User: The target is a UspA domain-containing protein from Annelida: MATSPANGRVVVIAVDASDNAMSAFKWYLDEVYKKDDFVVICHIPELQTLPLISFKRVGLPVEEWQKMMEEQIAKINELHDKYDFELISKKIPHKIKSEHNKSPGQGIINVAESEKARLIIIGTRGLDLVRRTVLGSVSDYVVHHSKIPVLVCPKIEN

The starting minibinder is: QRDRDEREFRRRYRRLIRDFRRRIREILRRFRDNGDPEEIQEALFDARIDFANEQRELKQEERRRR

In silico complex, binder last:
Amino acid sequence: MATSPANGRVVVIAVDASDNAMSAFKWYLDEVYKKDDFVVICHIPELQTLPLISFKRVGLPVEEWQKMMEEQIAKINELHDKYDFELISKKIPHKIKSEHNKSPGQGIINVAESEKARLIIIGTRGLDLVRRTVLGSVSDYVVHHSKIPVLVCPKIEN
Amino acid sequence: QRDRDEREFRRRYRRLIRDFRRRIREILRRFRDNGDPEEIQEALFDARIDFANEQRELKQEERRRR
């Protein structure tokens, strides 16, 4: 084992709008980051389906649909700007990728494989109060299906 | 200089919105022509994500010029 590689590793960090995702990201910066890491911020948005039946039956009000779509797009951009700002301020080379996938976990794996990532970082989900596990459905899927090492970061209590 | 750059940014931004709205209308036209609903939803997802990425790139270009 000897030296760190001159070229950094590629690290995929899966994010969404939650505080848990931001906590996982900051923990990576504090505890996992290696000099020359290249960070890929991976976002698989959960976008609202549009009411196609209403369009066919009564004629959809185009302005209402456009407003709905624009609001969802603004939320995507707000999220991207948040992570972009953090990485720029620390001078960490990175890219941000949003991609559609019906299976968010598979979307994360696909991005990690295409980017030749050495590590996937994902936070837990704080949404499922019935489940007592640390893993949400997306992180559970990634852990079970990834051939790339996965670091699951639970919410760290202050 | 600055006025020219700002006018160019607004022009590109308006074009981006116009192209997005045209893309949506074309997708919905395919649905009226008995397009598969699942295929239409996928196209609408793709259009929204593509627009978000294009909008972000345009805003980043404007920020670099400041």
């Amino acid at each position: 084992m000897a030296t760190s590689p001159a070229n950094g590793r590629v690290v995929v960090i899966a994010v969404d709008a939650s505080d848990n995702a931001m906590s996982a990201f900051k923990w990576y910066l504090d505890e996992v980051y290696k000099k020359d890491d290249f960070v890929v911020i991976c976002h698989i948005p959960e976008l609202q389906t549009l009411p196609l039946i209403s369009f066919k039956r009564v004629g959809l009000p185009v302005e209402e649909w456009q407003k709905m779509m624009e609001e969802q797009i603004a939320k995507i951009n707000e999220l991207h700007d948040k992570y972009d700002f953090e990485l720029i301020s620390k001078k960490i080379p990175h890219k941000i990728k949003s991609e559609h996938n019906k299976s968010p976990g598979q979307g994360i794996i696909n991005v990690a494989e295409s980017e030749k990532a050495r590590l996937i970082i994902i936070g837990t989900r704080g949404l499922d109060l019935v489940r007592r596990t640390v893993l949400g459905s997306v992180s559970d899927y990634v852990v079970h299906h990834s051939k790339i090492p996965v670091l699951v970061c639970p919410k760290i209590e202050n | 200089q600055r006025d020219r750059d700002e006018r160019e940014f607004r022009r590109r931004y308006r074009r981006l919105i116009r192209d997005f709205r045209r893309r949506i209308r074309e997708i919905l036209r395919r649905f009226r022509d008995n397009g598969d609903p699942e295929e239409i939803q996928e196209a609408l997802f793709d259009a929204r994500i593509d627009f978000a990425n294009e909008q972000r790139e345009l805003k980043q270009e404007e920020r670099r010029r400041r």

Where do they meet?

Advisor: The binder's two helices lie against a helical stretch of the target that includes Trp65, Met69 and Ile73, a strand around Ile96, and loops bearing Leu47 and His100. All structures and outcomes here come from computation, and none from measurement. Each variant is compared with the parent sequence, meaning the best design up to that point.

User: What does I24N/I40R do to the binder?

Advisor: Ile24, in the first helix, rests on target Met69, and Ile40, in the second, on target Leu52. The variant ranks lower. Asn24 meets target Trp65 and Met69, while Arg40 only grazes Leu52. Placing polar groups against hydrophobic surface may be the cost, though neither substitution can be singled out.

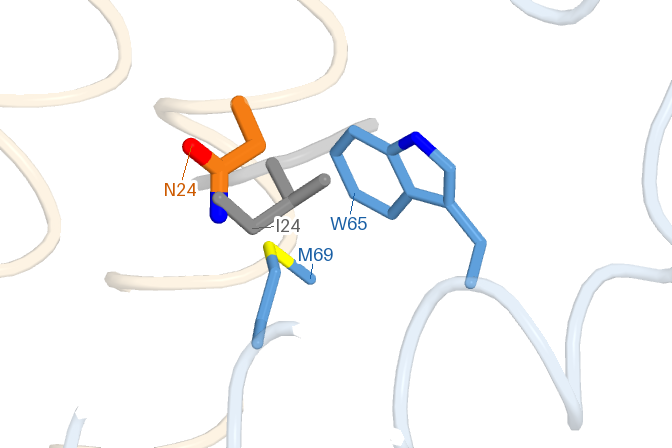
I24N beside target Trp65 and Met69, with the old side chain gray, the new one orange and target residues blue. Only one of the repeated predictions is pictured each time, with dashes for its possible hydrogen bonds; a bond that most other predictions lack is treated as absent in the text.

User: And Q55D?

Advisor: Gln55, in the second helix, hydrogen-bonds to target Asn77. The ranking hardly moves. Aspartate keeps that bond, which suggests that either polar side chain can serve.

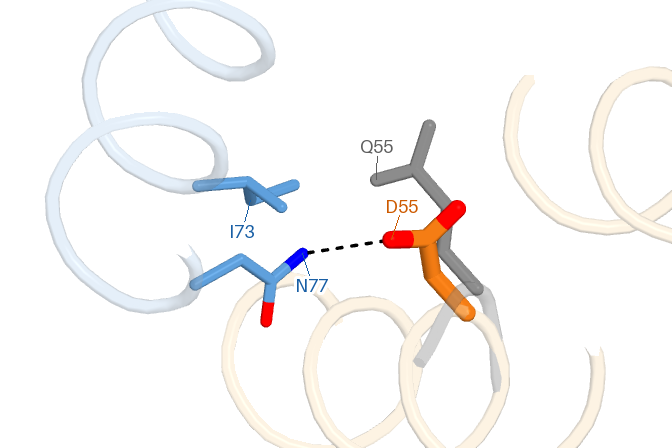
Q55D with target Ile73 and Asn77.

User: What about F31L/L44E?

Advisor: Phe31, in the first helix, lies against target Leu52, Phe55 and Lys56, and Leu44, in the second, against target Leu50. This pair ranks lower. The binder cannot be placed reliably, so its new contacts are unknown. A charge beside Leu50 could be unfavorable, but that is conjecture.

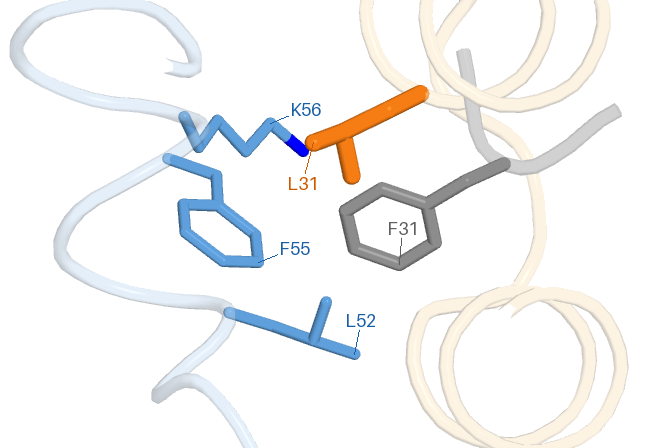
F31L with target Leu52, Phe55 and Lys56.

User: How does F31Q fare?

Advisor: It replaces the same ring on those loop residues, and ranks about level with the parent sequence. Gln31 retains only target Leu52, so the ring's broader packing appears dispensable.

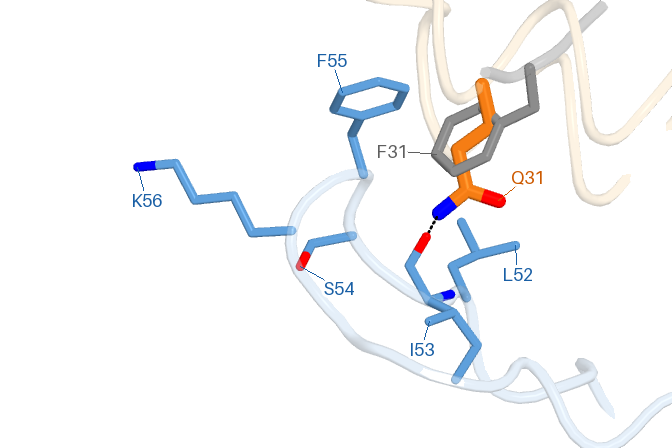
F31Q along the target segment from Leu52 to Lys56.

User: What happens with I49V?

Advisor: Ile49, in the second helix, sits among target Pro45, Leu47, Ser98, Glu99 and His100. Valine ranks higher, and I49V joins the parent sequence. It gives up Leu47 but keeps the rest. Binder Asn53 gains a hydrogen bond to the backbone of target Ser98, and binder Arg56 forms salt bridges with target Asp81 and Asp84. The shorter side chain may let the helix settle more closely.

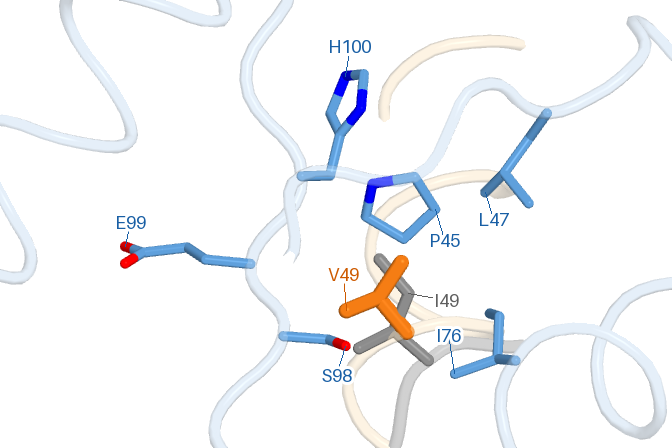
I49V among target Pro45, Leu47, Ser98, Glu99 and His100.

User: And R48W?

Advisor: Arg48, in the second helix, hydrogen-bonds to target Gln72 and the backbone of target Gln48, while leaning on Leu50, Met69 and Ile73. With tryptophan the design ranks far lower, and no dependable arrangement emerges. A rigid indole probably cannot reproduce arginine's reach and its bonds to both loop and helix.

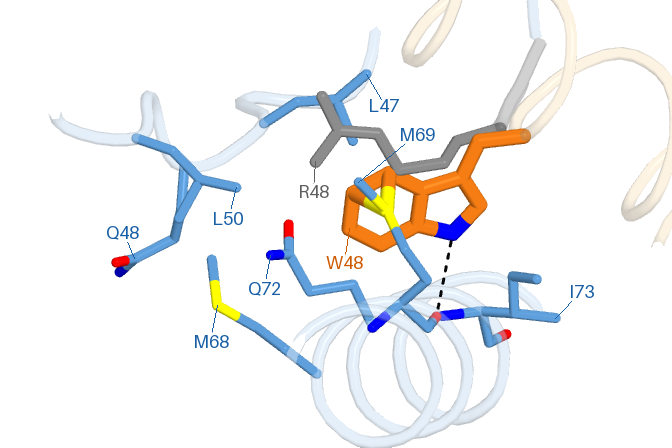
R48W with target Gln48, Leu50, Met69, Gln72 and Ile73.

User: What does F9Y do?

Advisor: Phe9, early in the first helix, has no lasting contact with the target. The rank is essentially unchanged. Tyrosine makes none either, as expected for a position away from the interface.

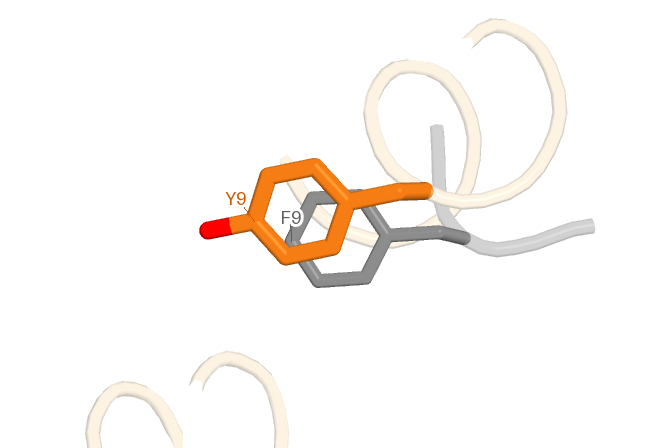
F9Y, with no target residue near enough to be drawn.

User: How about I24A/A52L?

Advisor: Ile24 contacts target Met69, and Ala52, in the second helix, contacts target Ile76. The variant ranks far higher, so both substitutions are carried forward. Binder Leu52 stays on Ile76, Ala24 just brushes target Gln66 and Met69, and binder Arg21 gains a salt bridge with target Glu70. Leucine may fill spare hydrophobic space while alanine gives the first helix room, but their shares cannot be separated.

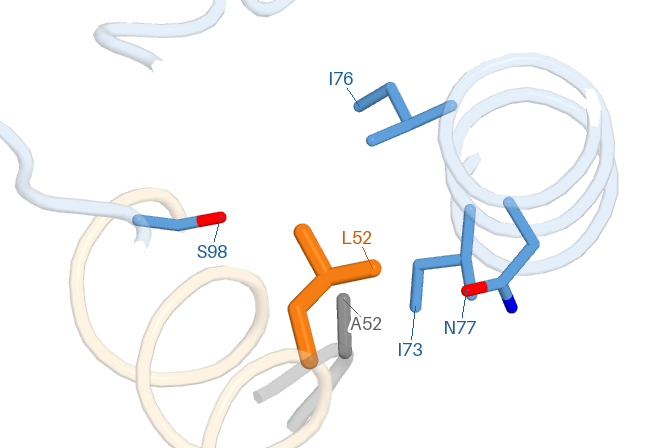
A52L with target Ile73, Ile76, Asn77 and Ser98.

User: What comes of F45Y?

Advisor: Phe45, in the second helix, nestles against target Leu47, Thr49 and His100. Adding the hydroxyl leaves the design ranked far lower. The binder shifts, and Tyr45 lies against target Leu47 and Lys102. The original niche probably lacks the room or a bonding partner for that hydroxyl.

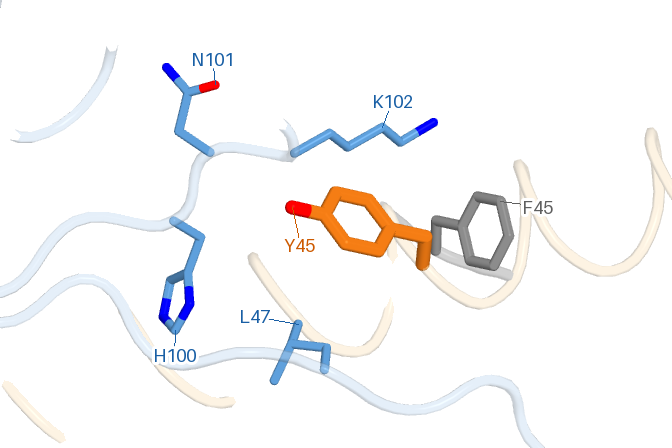
F45Y near target Leu47, His100 and Lys102, with the old binder overlaid on the new pose.

User: And F31Y?

Advisor: Phe31 still touches target Leu52, Phe55 and Lys56. Tyrosine ranks about the same. It preserves those contacts and adds a hydrogen bond to the backbone of target Leu52, to no evident benefit. Together with F31Q, this suggests a tolerant position.

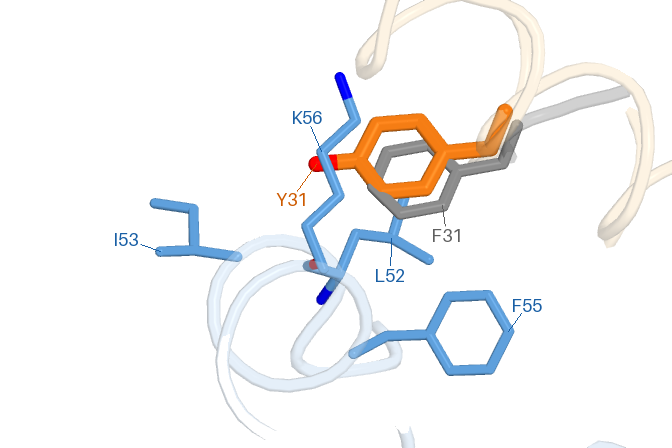
F31Y beside target Leu52, Phe55 and Lys56.

User: What about R48W/Q60N?

Advisor: Arg48 links target Gln48 and Gln72, while Gln60, late in the second helix, skims target His94 and Lys95. The pair ranks lower. Trp48 lies among target Pro45, Leu47, Met69, Gln72 and Ile76 and bonds to the Met69 backbone, and Asn60 has no stable partner. As R48W alone also suggests, tryptophan seems a poor exchange for arginine's hydrogen bonds.

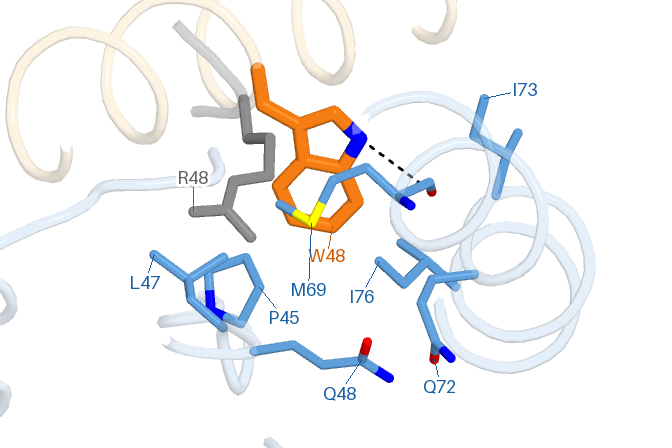
R48W among target Pro45, Leu47, Met69, Gln72 and Ile76.

User: How does L28D fare?

Advisor: Leu28, in the first helix, rests on target Val62 and Trp65. Aspartate ranks far lower. It holds no steady contact, and the binder changes position. This hydrophobic patch likely cannot repay the cost of stripping water from a carboxylate.

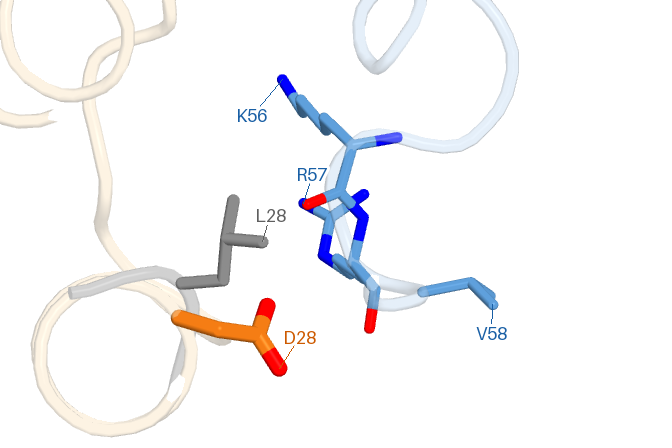
L28D near target Lys56, Arg57 and Val58, with the old binder overlaid on the new pose.

User: And R63N?

Advisor: Arg63, near the binder's C-terminus, forms a salt bridge with target Asp84 and touches Ile88. There is little change in rank. Asn63 loses the bridge and scarcely reaches Ile88, so this peripheral pairing appears to add little.

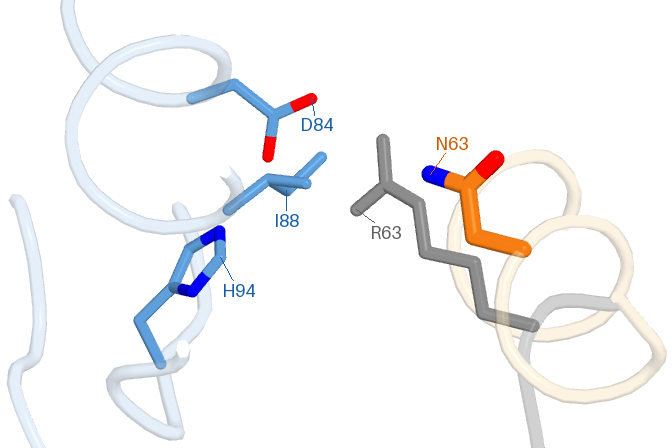
R63N with target Asp84, Ile88 and His94.

User: What does L28A do?

Advisor: It shortens the leucine lying on target Val62 and Trp65. The variant ranks higher and becomes the parent sequence. Ala28 contacts target Leu60 and Trp65, binder Leu44 also reaches Trp65, and binder Arg21 gains a hydrogen bond to target Gln66. Given the aspartate result, the position seems to suit a small, nonpolar residue that allows a close approach.

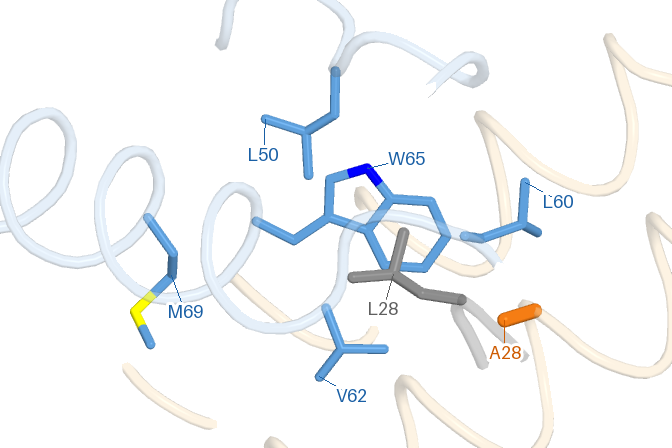
L28A with target Leu60, Val62 and Trp65.

User: What happens with K59Y?

Advisor: Lys59, in the second helix, only lightly touches target Asn77 and Asp81. The design ranks far lower with tyrosine. The ring presses on both and hydrogen-bonds to Asp81, but the binder shifts, and its Glu42 bond and Phe45 packing with target His100 disappear. The local gain may come at the expense of the wider fit.

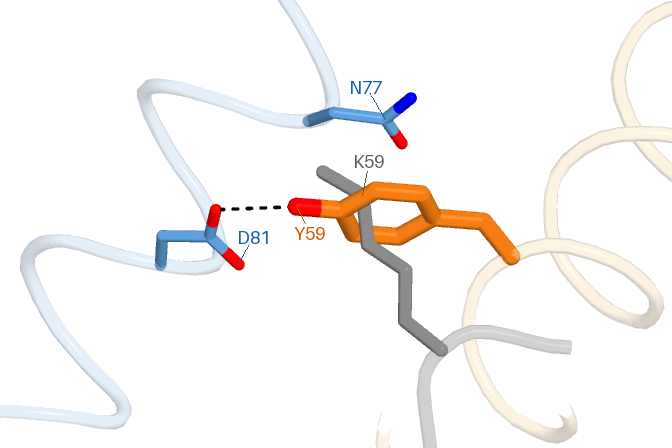
K59Y beside target Asn77 and Asp81.

User: And E42N/L52F?

Advisor: Glu42, in the second helix, hydrogen-bonds to target His100 and pairs with the charge of Lys102. Binder Leu52 sits against target Ile73, Ile76, His80 and Ser98. Together the substitutions rank far lower. In a shifted complex, Asn42 hydrogen-bonds to Lys102, and Phe52 meets target Leu47, Met69, Gln72, Ile73 and His100. An oversized ring, the lost salt bridge or both could be responsible.

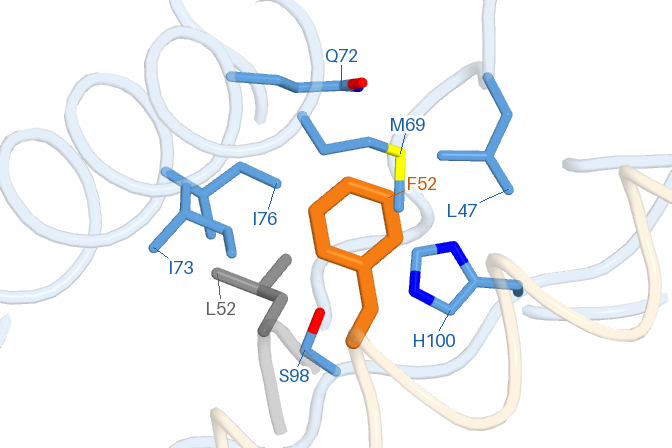
L52F among target Leu47, Met69, Gln72, Ile73 and His100.

User: How about F51L/R56E?

Advisor: Both lie in the second helix. Phe51 covers target Met69 and Ile73, and Arg56 bonds to target Asn77, Asp81 and Asp84. The variant roughly ties with the parent sequence. Leu51 keeps Ile73, while Glu56 contacts target Lys95 and Ile96, bonding to the latter's backbone. These strand contacts may offset the lost salt bridges.

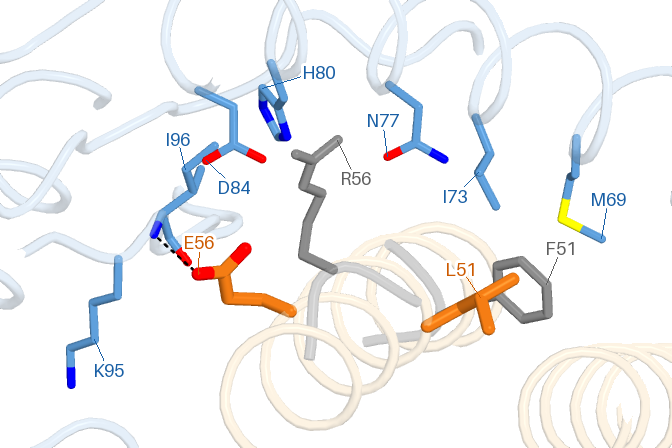
F51L/R56E with target Met69, Ile73, Asp84, Lys95 and Ile96.

User: What does K59H do?

Advisor: It replaces the lysine that grazes target Asn77 and Asp81, and ranks far lower. His59 touches Asn77 and bonds to Asp81, but the binder moves, losing contacts with target His100 and the bond from its Arg48 to target Gln72. As with tyrosine, a ring here seems to pull the helix out of place.

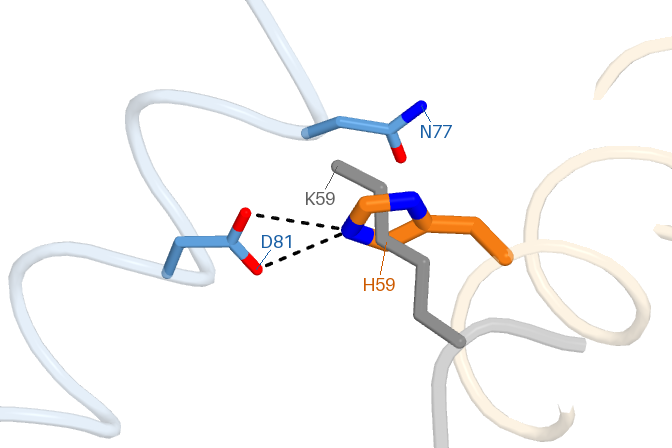
K59H beside target Asn77 and Asp81.

User: Which design is best overall?

Advisor: The one carrying I24A/L28A/I49V/A52L, which ranks far higher than the start and has a confidently predicted interface: QRDRDEREFRRRYRRLIRDFRRRAREIARRFRDNGDPEEIQEALFDARVDFLNEQRELKQEERRRR

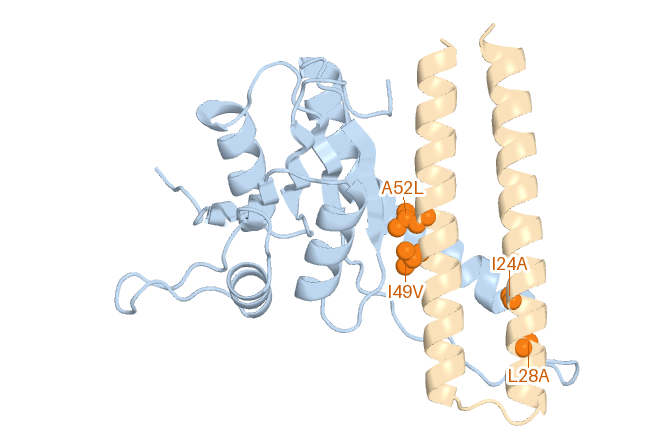
The final complex, with the target pale blue, the binder pale orange and side chains that differ from the start as orange spheres.

User: What does this target want from a binder?

Advisor: The predictions favor an interface centered on the binder's second helix. Phe45 lies on target Leu47 and His100, and Arg48 bonds to target Gln48 and Gln72. A compact valine at 49 suits the strand, and leucine at 52 faces target Ile73 and Ile76. On the first helix, they favor alanine at 24 and 28 opposite target Trp65, although the evidence for 24 and 52 is joint. Keeping binder Glu42 and Leu44 is prudent, but rests on paired substitutions.

Binder positions 9, 31, 55 and 63 tolerate the single substitutions tried, and 51 and 56 tolerate F51L/R56E. The predictions argue against aspartate at 28, tyrosine at 45, tryptophan at 48, tyrosine or histidine at 59, and possibly phenylalanine at 52. A new local hydrogen bond appears to be worth little if the rest of the binder is displaced.